Target, a nucleoid-associated protein from Planctomycetaceae (possibly one domain of it): MFGQMAGLAANLWSMRSQMGEMAAKFQRLQTDLANLRFSATSGPVQVEVNGLLHMTNCEVQPGYREVDIARCTIEATNEAMKQAQAAAAKETQSALGDLSMLQGLLGGKLPSP
Starting design, an antibody Fv given as VH and VL: VH: EVQLLESGPGLVKPSQTLSLTCTVSGGSVDDYRFRWSWIRQHPGKGLEWIGYISFSGITKYNPSLKSRVAMSVDTSKNQFSLTLSSVTAADTAVYYCARILQRIQGMDIWGQGTLVTVSS VL: DIQMTQSPSSLSASVGDRVTIACRASQSIYNSLNWYQQKPGKAPKLLIYAASKLHSGVPSRFSGSGSGTDFTLTISSVRPEDFATYFCQQSGGFTITFGQGTKVDIK

The two are predicted to dock like this:
């Protein structure tokens, strides 16, 4: 029956389209996170990280002992990463946490308990 | 609908401190998506970046002005501010505040600008 | 610090002309280059970010290209509202710097 085959083909095409849209959203999320910057300072050390938790800058004022610089770097980096993790969670929830995408894939059949 | 508006004295005497405030409406200065910047433009000249302040209060300044510049954020008033100490006639310019959208690393919203004249 | 050099400093064009403005960075900034338009008495407006991406609401006759150190802003067919001063701006280094500007005048 061509009706059943046409329905199956339309469903597969819709799934392929939705997967393509989801991949594009994920790529935009990665790009957006990479551009976000989060900074923190501890003593002579200022650190900057991005939303993917990559360090993008580290500046150190001269005149401090090496052990003090090492400690301040850890403190500044951990604080900057804390900011970045919180923001990344919000960006991810905003971009990918939309229940309408899940409901679309399930055809709206899963009622909330 | 996010708008930035500069305010402060238009005339400042040499050796005094220039103080400017940018009031943000329709958005929050405490938003991680943005940084807040000051830029100036001397008469008939190009744009000179002064500095920015992050949502968390971390500053970065133009090295040529760093010794005289301070910036701050007041979240209760939804404002960010600039001070420039020991001004001279060379500091006469139109001063703009601007929002940096971190997602694109670009200044997507600017205030209308305020002229500050340094004169006796 | 990264210095930005624009060329030309000024140019004259007729409506319908193709206009090209160059911007060179003193060291590589990858694609961290923005373009702004400023009309007399007005604040700058963002046109292009990430070297080539149009900001929301910017007409498609504006385009940007380049990476590394050499960048170009192109207006494919100049309109009366495009006569303004254009600035490039880098954000690839530790600080922000602008080019000195290019004034586009009506011929």
């Amino acid at each position: 029956m061509f009706g059943q085959m046409a329905g199956l083909a339309a469903n597969l095409w819709s799934m392929r389209s939705q997967m393509g849209e989801m991949a594009a959203k994920f790529q935009r999320l990665q790009t957006d996170l990479a551009n976000l910057r989060f900074s923190a300072t501890s003593g002579p050390v200022q650190v900057e990280v991005n939303g993917l938790l990559h360090m993008t800058n580290c500046e150190v004022q001269p005149g401090y002992r090496e052990v003090d610089i090492a400690r301040c770097t850890i403190e500044a980096t951990n604080e900057a990463m804390k900011q970045a993790q919180a923001a990344a969670a919000k960006e991810t929830q905003s971009a990918l946490g939309d229940l309408s995408m899940l409901q679309g894939l399930l055809g709206g059949k899963l009622p909330s308990p | 609908e996010v708008q930035l508006l500069e305010s402060g004295p238009g005339l400042v005497k040499p050796s005094q401190t220039l103080s400017l405030t940018c009031t943000v409406s329709g958005g929050s200065v405490d938003d991680y998506r943005f940084r807040w910047s000051w830029i100036r433009q001397h008469p008939g000249k190009g744009l000179e970046w002064i500095g920015y302040i992050s949502f968390s209060g971390i500053t970065k300044y133009n090295p040529s002005l760093k010794s005289r510049v301070a910036m701050s954020v007041d979240t209760s008033k939804n404002q960010f501010s600039l001070t420039l100490s020991s001004v001279t006639a060379a500091d006469t310019a139109v001063y703009y505040c601007a929002r940096i959208l971190q997602r694109i690393q670009g200044m997507d919203i600017w205030g209308q600008g305020t002229l500050v004249t340094v004169s006796s | 610090d990264i210095q930005m050099t624009q060329s030309p400093s000024s140019l004259s064009a007729s409506v319908g002309d193709r206009v090209t403005i160059a911007c060179r960075a003193s060291q590589s900034i990858y694609n961290s280059l923005n373009w702004y338009q400023q009309k007399p008495g007005k604040a700058p407006k963002l046109l292009i970010y990430a070297a080539s991406k149009l900001h929301s609401g910017v007409p498609s006759r504006f385009s940007g290209s380049g990476s590394g150190t050499d960048f170009t802003l192109t207006i494919s067919s100049v309109r009366p509202e495009d006569f303004a001063t254009y600035f490039c701006q880098q954000s690839g280094g530790f600080t922000i710097t602008f080019g000195q500007g290019t004034k586009v005048d009506i011929k």

The antibody is modelled against a patch of the target that is part helix and part strand. D32 and N35 lie on one helix, A87, K90 and E91 on another, and L36 in a loop. R37 to T41, Q46, E48, T56 and N57 lie on strands. The patch therefore offers greasy surface at L36, F38 and A87, acidic groups at D32, E48 and E91, and polar strand residues between them. Numbering is sequential along each chain.

In the starting design, VH does most of the work. In CDR-H1, Y32 rests against target F38, A87, K90 and E91 and hydrogen-bonds to E91, while R35 lies against R37 and forms a salt bridge with E48. In CDR-H2, F55 meets F38, I58 covers S39, A40 and Q46, and K60 pairs with the acidic E59. In CDR-H3, the Q102 side chain sits on L36 and R37 and hydrogen-bonds to the backbone of R37. R103 lies against D32 and uses its own backbone to hydrogen-bond to N35, and the Q105 side chain bonds to the backbone of N35. VL contributes F94 in CDR-L3, which rests on N57.

All structures and outcomes here are computed, not measured: each effect is read from a structure prediction model's score for the interface, and no experiment has confirmed it.

Trial 1 makes three changes to the starting design, VH R33K + R35N and VL F94I. The set is predicted to be damaging, and the baseline stays as it is. Before the changes, VH R35 pairs with target E48 and VL F94 covers N57, while VH R33 has no lasting contact. Afterwards the model no longer places these residues with confidence, so their new contacts cannot be read. Asparagine has no charge to offer E48, which may be part of the loss, but the three changes are not separated.

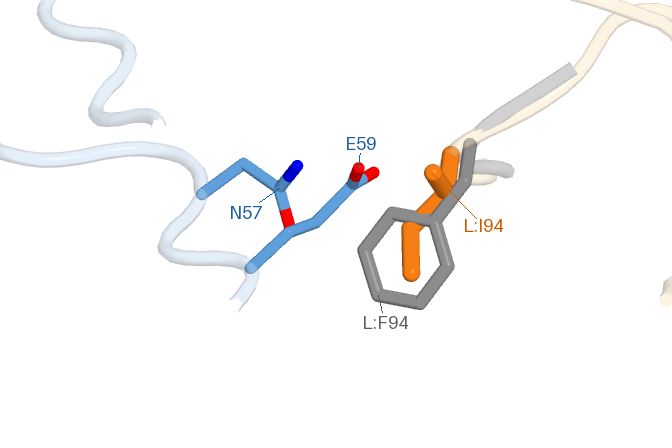
VL F94I, with the old side chain in gray, the new one in orange and target residues N57 and E59 in blue. The close-ups each come from a single predicted structure, whose polar contacts are dashed; some don't hold up in repeat predictions, and the text doesn't count them.

Trial 2 tests VH Q102Y alone. It is predicted to be strongly harmful, and the baseline is kept. Q102, in CDR-H3, lies on target L36 and R37 while its side chain hydrogen-bonds to the backbone of R37. With tyrosine there, the model finds no dependable placement. The likely reason is that the ring is much larger than the glutamine side chain and lacks its amide.

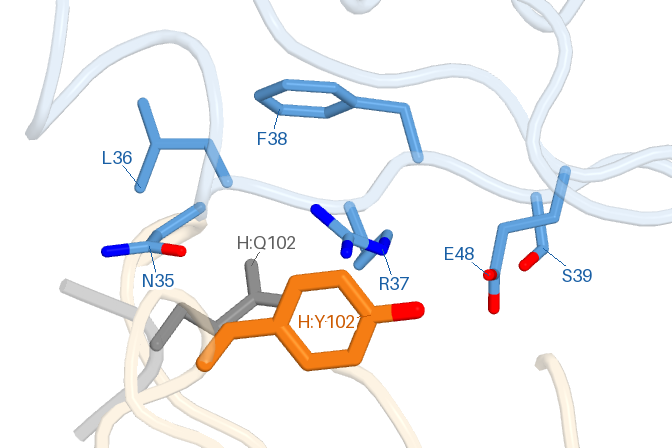
VH Q102Y laid onto the earlier design's pose, near target residues L36, R37 and N35.

Trial 3 places a negative charge in CDR-H2 with VH T59D. This single change is predicted to be severely damaging, so the baseline does not move. T59 only grazes target Q46, and D59 has no reliable modelled position. So slight a contact does not explain so large an effect. One possibility is that an added acid is unwelcome on a face where the target already presents E48 and E59.

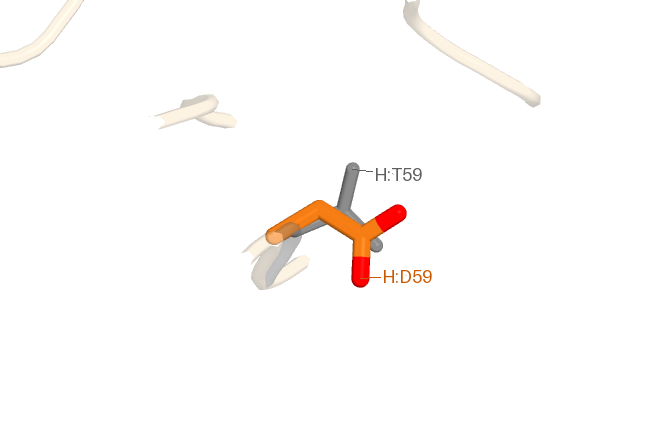
VH T59D laid onto the earlier design's pose, with no target residue close enough to be drawn.

Trial 4 combines VH Y32R + Q102G. The pair is predicted to be greatly harmful, and the baseline stands. Y32 is the CDR-H1 residue that covers target F38 and A87 and reaches E91; Q102 holds L36 and R37. Neither replacement is placed confidently. Arginine could in principle pair with E91, but it is not aromatic, and glycine has no side chain with which to replace the amide. Which change costs more cannot be told from this pair.

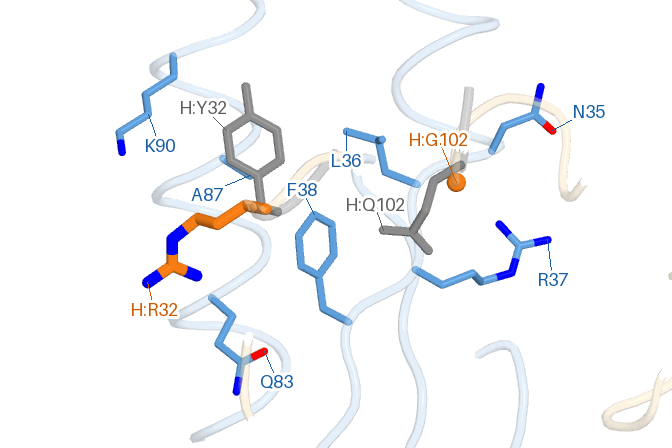
VH Y32R + Q102G laid onto the earlier design's pose, near target residues L36, R37, F38, A87 and K90.

Trial 5 joins VH Y32V + T59R. Together they are predicted to be very damaging, and the baseline is unchanged. Valine is greasy, but it is smaller than tyrosine and has no polar group for target E91. R59 takes the place of a threonine that merely grazes Q46. The model is unsure where either new residue goes. The loss of the tyrosine ring and hydroxyl is a plausible contributor, though the share due to T59R remains unknown.

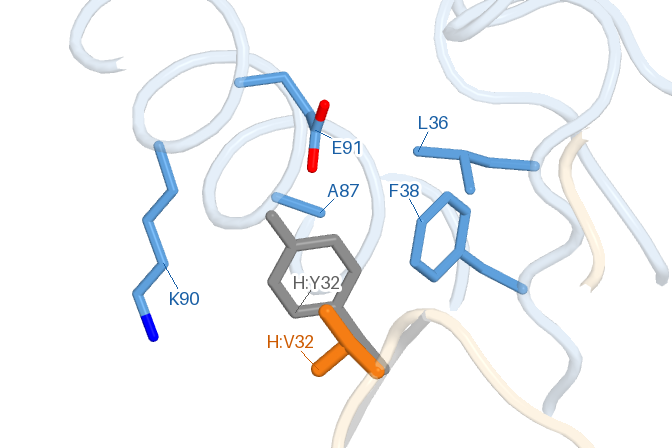
VH Y32V laid onto the earlier design's pose, near target residues L36, F38, A87, K90 and E91.

Trial 6 makes one change in CDR-H2, VH S54D. It is predicted to be advantageous, and the design carrying D54 becomes the baseline. S54 has no lasting contact with the target, and D54 gains only a light touch on S39. That is too little to account for the improvement. An acid can hydrogen-bond with a serine hydroxyl, but no such bond is modelled here, so the cause stays open.

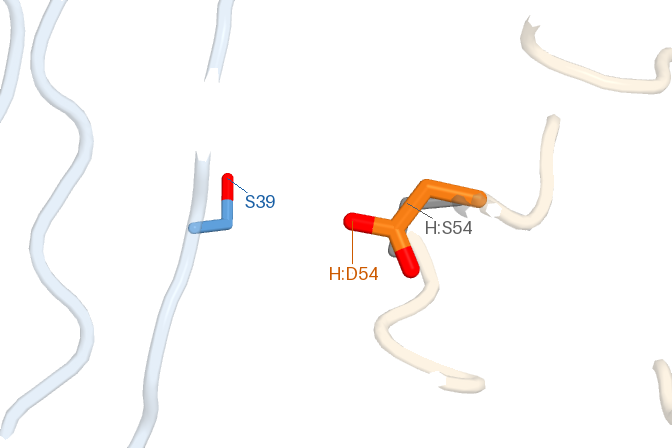
VH S54D near target residue S39.

Trial 7 returns to CDR-H3 with VH Q102R + Q105H. The two are predicted to be markedly harmful, and the baseline with D54 is retained. Both glutamines use their side chains to hydrogen-bond to the target's backbone, Q102 at R37 and Q105 at N35. Neither R102 nor H105 has a trustworthy position. Arginine beside the target's own R37 would bring like charges together, which may contribute, but H105 is not tested on its own.

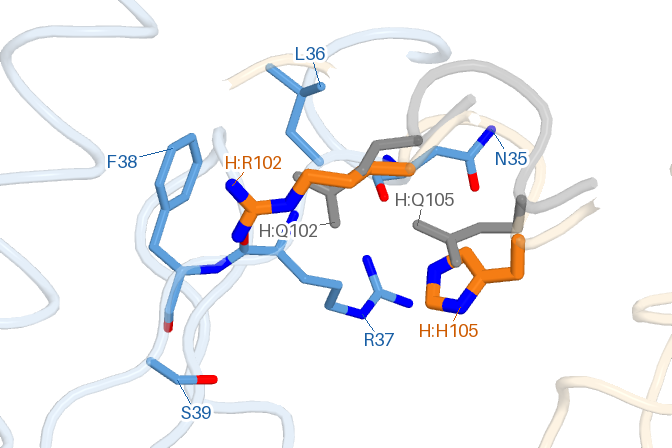
VH Q102R + Q105H laid onto the earlier design's pose, near target residues N35, L36 and R37.

Trial 8 changes three positions, VH D54N + F55H and VL F94R. The combination is predicted to be damaging, and the baseline remains. N54 still touches target S39 lightly. H55 gives up the contact of F55 with F38 for a faint one with Q83. In VL, R94 gains a hydrogen bond to N57 and a salt bridge with E59, and VH I58 now also reaches Q46. These gains do not rescue the design. The weaker greasy contact at position 55 could matter, but the set does not show which change is responsible.

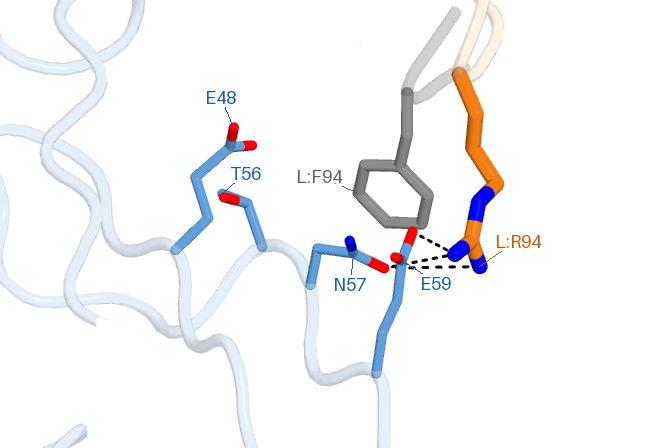
VL F94R near target residues N57, E59, T56 and E48.

Trial 9 pairs VH Y52L with VL F94Q. The pair is predicted to be helpful, and both changes enter the baseline. Y52 only brushes target E48, and L52 has no steady contact at all. In CDR-L3, Q94 still rests on N57 but now hydrogen-bonds to it and to the backbone of T56. Elsewhere, VH I58 adds contact with Q46, and VH K60 moves its salt bridge from E59 to E48. A polar amide suits this polar strand edge, a likely part of the gain, though Y52L is not ruled out as a contributor.

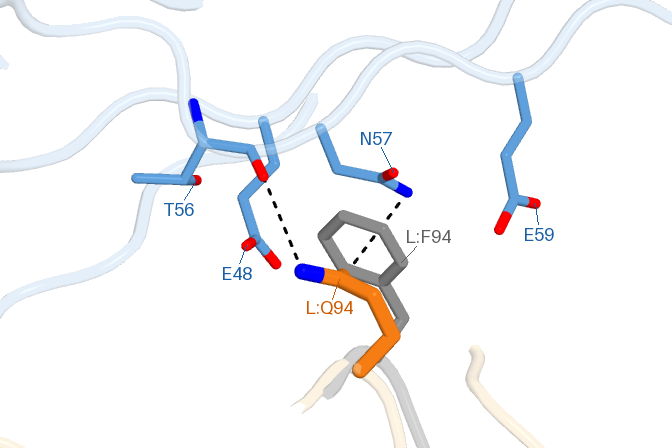
VL F94Q near target residues T56, N57, E59 and E48.

Trial 10 alters three neighbours in CDR-H2, VH I58V + T59P + K60N. The set is predicted to be tolerated, with essentially no change, and the baseline is not replaced. V58 keeps to target S39 and Q46 and adds A40. P59 makes a hydrogen bond to Q46 through its own backbone. N60 exchanges the salt bridge with E48 for a hydrogen bond to Q46, and VH F55 now also meets Q83. The new contacts may offset the lost charge pair, with valine remaining small and greasy like isoleucine.

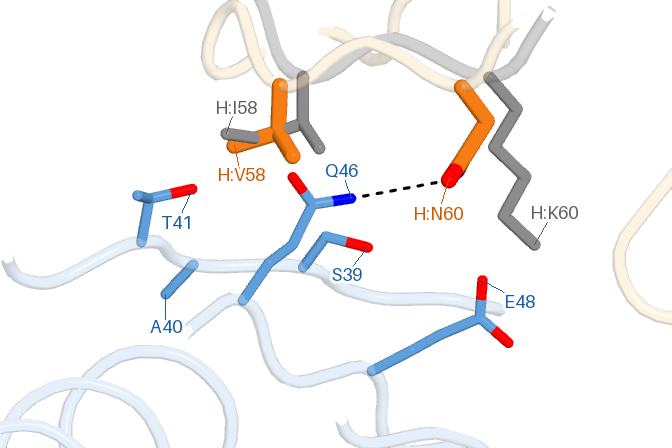
VH I58V + K60N near target residues S39, A40, T41, Q46 and E48.

Trial 11 changes the tip of CDR-H2 with VH D54T + F55V. The pair is predicted to be severely harmful, so the baseline holds. D54 touches target S39 lightly and F55 rests on F38; neither T54 nor V55 can be placed with assurance. The pair removes both a negative charge and an aromatic ring, and the result does not say which loss weighs more.

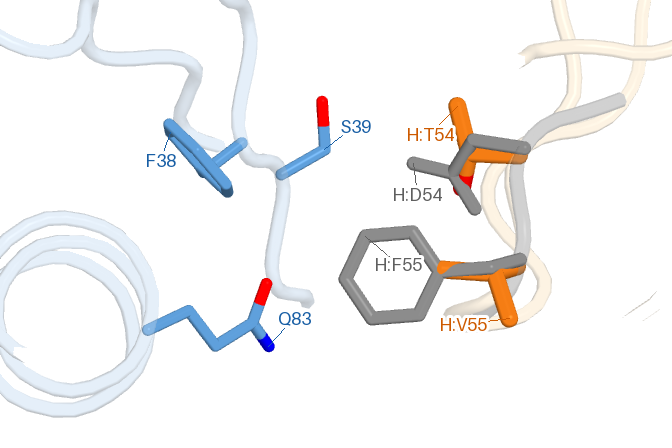
VH D54T + F55V laid onto the earlier design's pose, near target residues F38, S39 and Q83.

Trial 12 changes only VH Y32Q. It is predicted to be profoundly damaging, and the baseline keeps its tyrosine. In this baseline Y32 covers target L36, F38, A87 and E91 and hydrogen-bonds to E91. Glutamine is polar enough to hydrogen-bond, yet the model gives it no confident position. The missing piece is probably the aromatic ring, which glutamine cannot supply to the greasy surface of L36, F38 and A87.

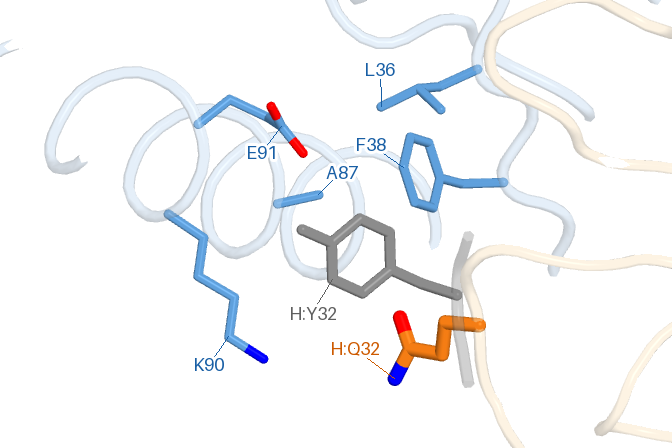
VH Y32Q near target residues L36, F38, A87, K90 and E91.

Trial 13 brings together VH I58Y + K60R + I104M. The trio is predicted to be harmful, and the baseline is left alone. Y58 reaches further than isoleucine, resting on target S39, Q46 and E48 and hydrogen-bonding to E48 and N57. R60 pairs with E59 instead of E48, and M104 loses a faint contact with N35. VH D54 and S56 each gain a hydrogen bond to S39. Against this, VH F55 leaves F38 and VL Q94 loses its bond to N57. The bulkier Y58 may disturb its surroundings, since more local bonds do not bring a better prediction.

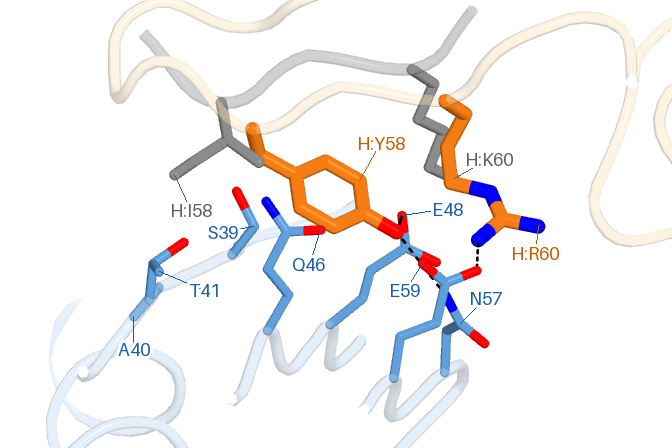
VH I58Y + K60R near target residues S39, Q46, E48, N57 and E59.

Trial 14 combines VH R33L + F55K with VL Y30D. The set is predicted to be advantageous, and all three changes join the baseline. L33 lightly touches target L36 and E91, where R33 touched only E91. K55 gives up the contact with F38, and neither Y30 nor D30 in VL has a steady contact. The clearest gain is at an unchanged residue: VH R103 now forms salt bridges with D32 and E91. Removing the nearby positive charge of R33 may leave E91 freer to pair with R103, but the three changes are not tested apart.

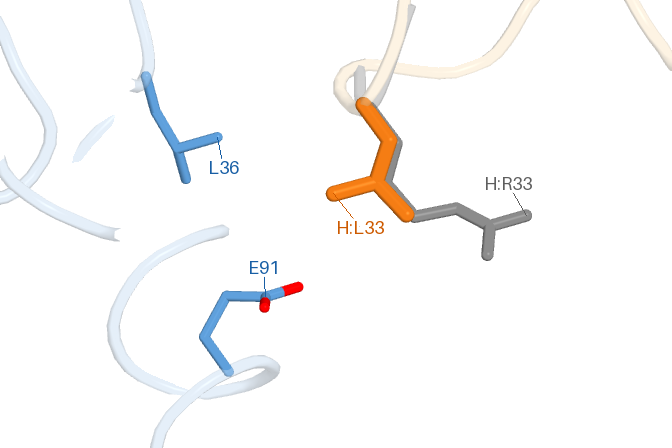
VH R33L near target residues L36 and E91.

Trial 15 tests VH R35Y alone. It is predicted to be highly damaging, and the baseline is kept. Y35 still lies against target R37, but the salt bridge with E48 is gone. Contacts made by other residues go too: VH I58 leaves T41, and VH R103 loses its salt bridges with D32 and E91. Tyrosine carries no positive charge for E48, which is the simplest explanation.

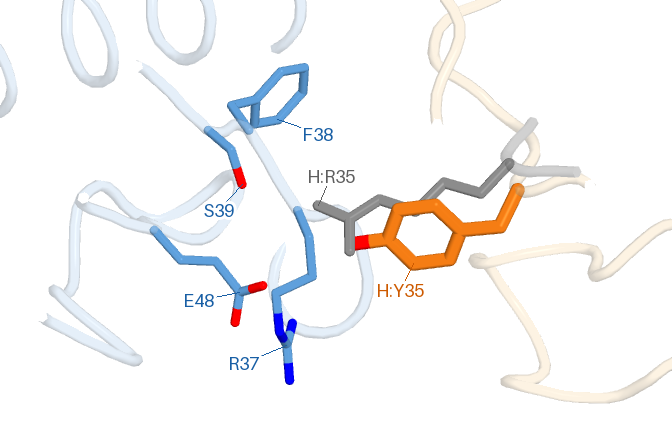
VH R35Y near target residues R37, F38, S39 and E48.

Trial 16 joins VH I58T + Q102L + I104H. The three are predicted to be deeply harmful, and the baseline stays. T58 still meets target S39 and Q46 but no longer A40 or T41. L102 keeps its place on L36 and R37 but loses the hydrogen bond to the backbone of R37. H104 has no steady contact, and VH D54 gains a hydrogen bond to S39. Leucine matches glutamine roughly in size but has no amide, so the lost bond is a reasonable suspect, with T58 and H104 possibly adding to the damage.

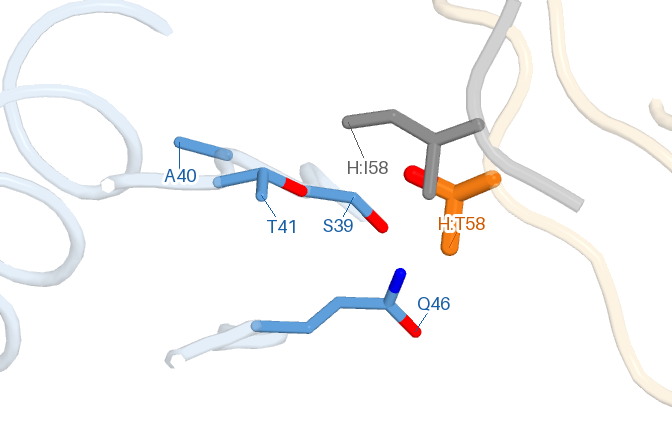
VH I58T near target residues S39, A40, T41 and Q46.

The best design overall is the one reached in trial 14, predicted to be far better than the start. It carries VH R33L + Y52L + S54D + F55K and VL Y30D + F94Q: VH: EVQLLESGPGLVKPSQTLSLTCTVSGGSVDDYLFRWSWIRQHPGKGLEWIGLIDKSGITKYNPSLKSRVAMSVDTSKNQFSLTLSSVTAADTAVYYCARILQRIQGMDIWGQGTLVTVSS VL: DIQMTQSPSSLSASVGDRVTIACRASQSIDNSLNWYQQKPGKAPKLLIYAASKLHSGVPSRFSGSGSGTDFTLTISSVRPEDFATYFCQQSGGQTITFGQGTKVDIK

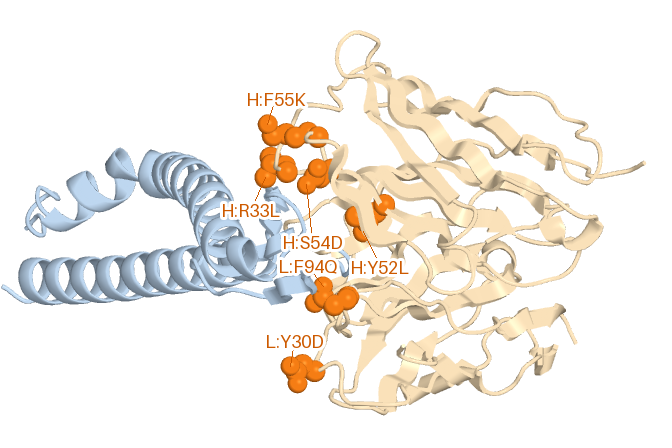
The whole final complex, with the target in pale blue, the binder in pale orange and the side chains that differ from the start as orange spheres.

What the predictions favor on this target is a VH-led interface with a few demanding positions. VH 32 wants tyrosine, an aromatic ring with a polar group, over L36, F38, A87 and E91; glutamine alone is heavily penalised, and arginine and valine appear only in failing pairs. VH 35 wants a positive charge for E48, since tyrosine fails alone and asparagine fails in company. VH 102 wants glutamine, whose amide reaches the backbone of R37. Tyrosine fails there by itself, and glycine, arginine and leucine each fail alongside other changes.

Other lessons are softer. VH R103 is never varied, but its salt bridges with D32 and E91 accompany the best prediction. Q105 is changed only together with Q102, so its own weight is unknown. At VH 58, a compact greasy residue looks suitable: valine is harmless within its set, while tyrosine and threonine occur in losing ones. At VH 60, lysine pairs with acid, yet asparagine is tolerated in combination. Aspartate helps at VH 54 but is strongly disfavored at VH 59, so the place of a negative charge matters. VH 55 does not need its aromatic ring, as lysine sits there in the best design. At VL 94, glutamine suits T56 and N57 and belongs to a winning pair, whereas isoleucine and arginine belong to losing sets. Above all, the predictions advise against giving up the VH 32 ring, the VH 35 charge or the VH 102 amide in exchange for extra contacts elsewhere.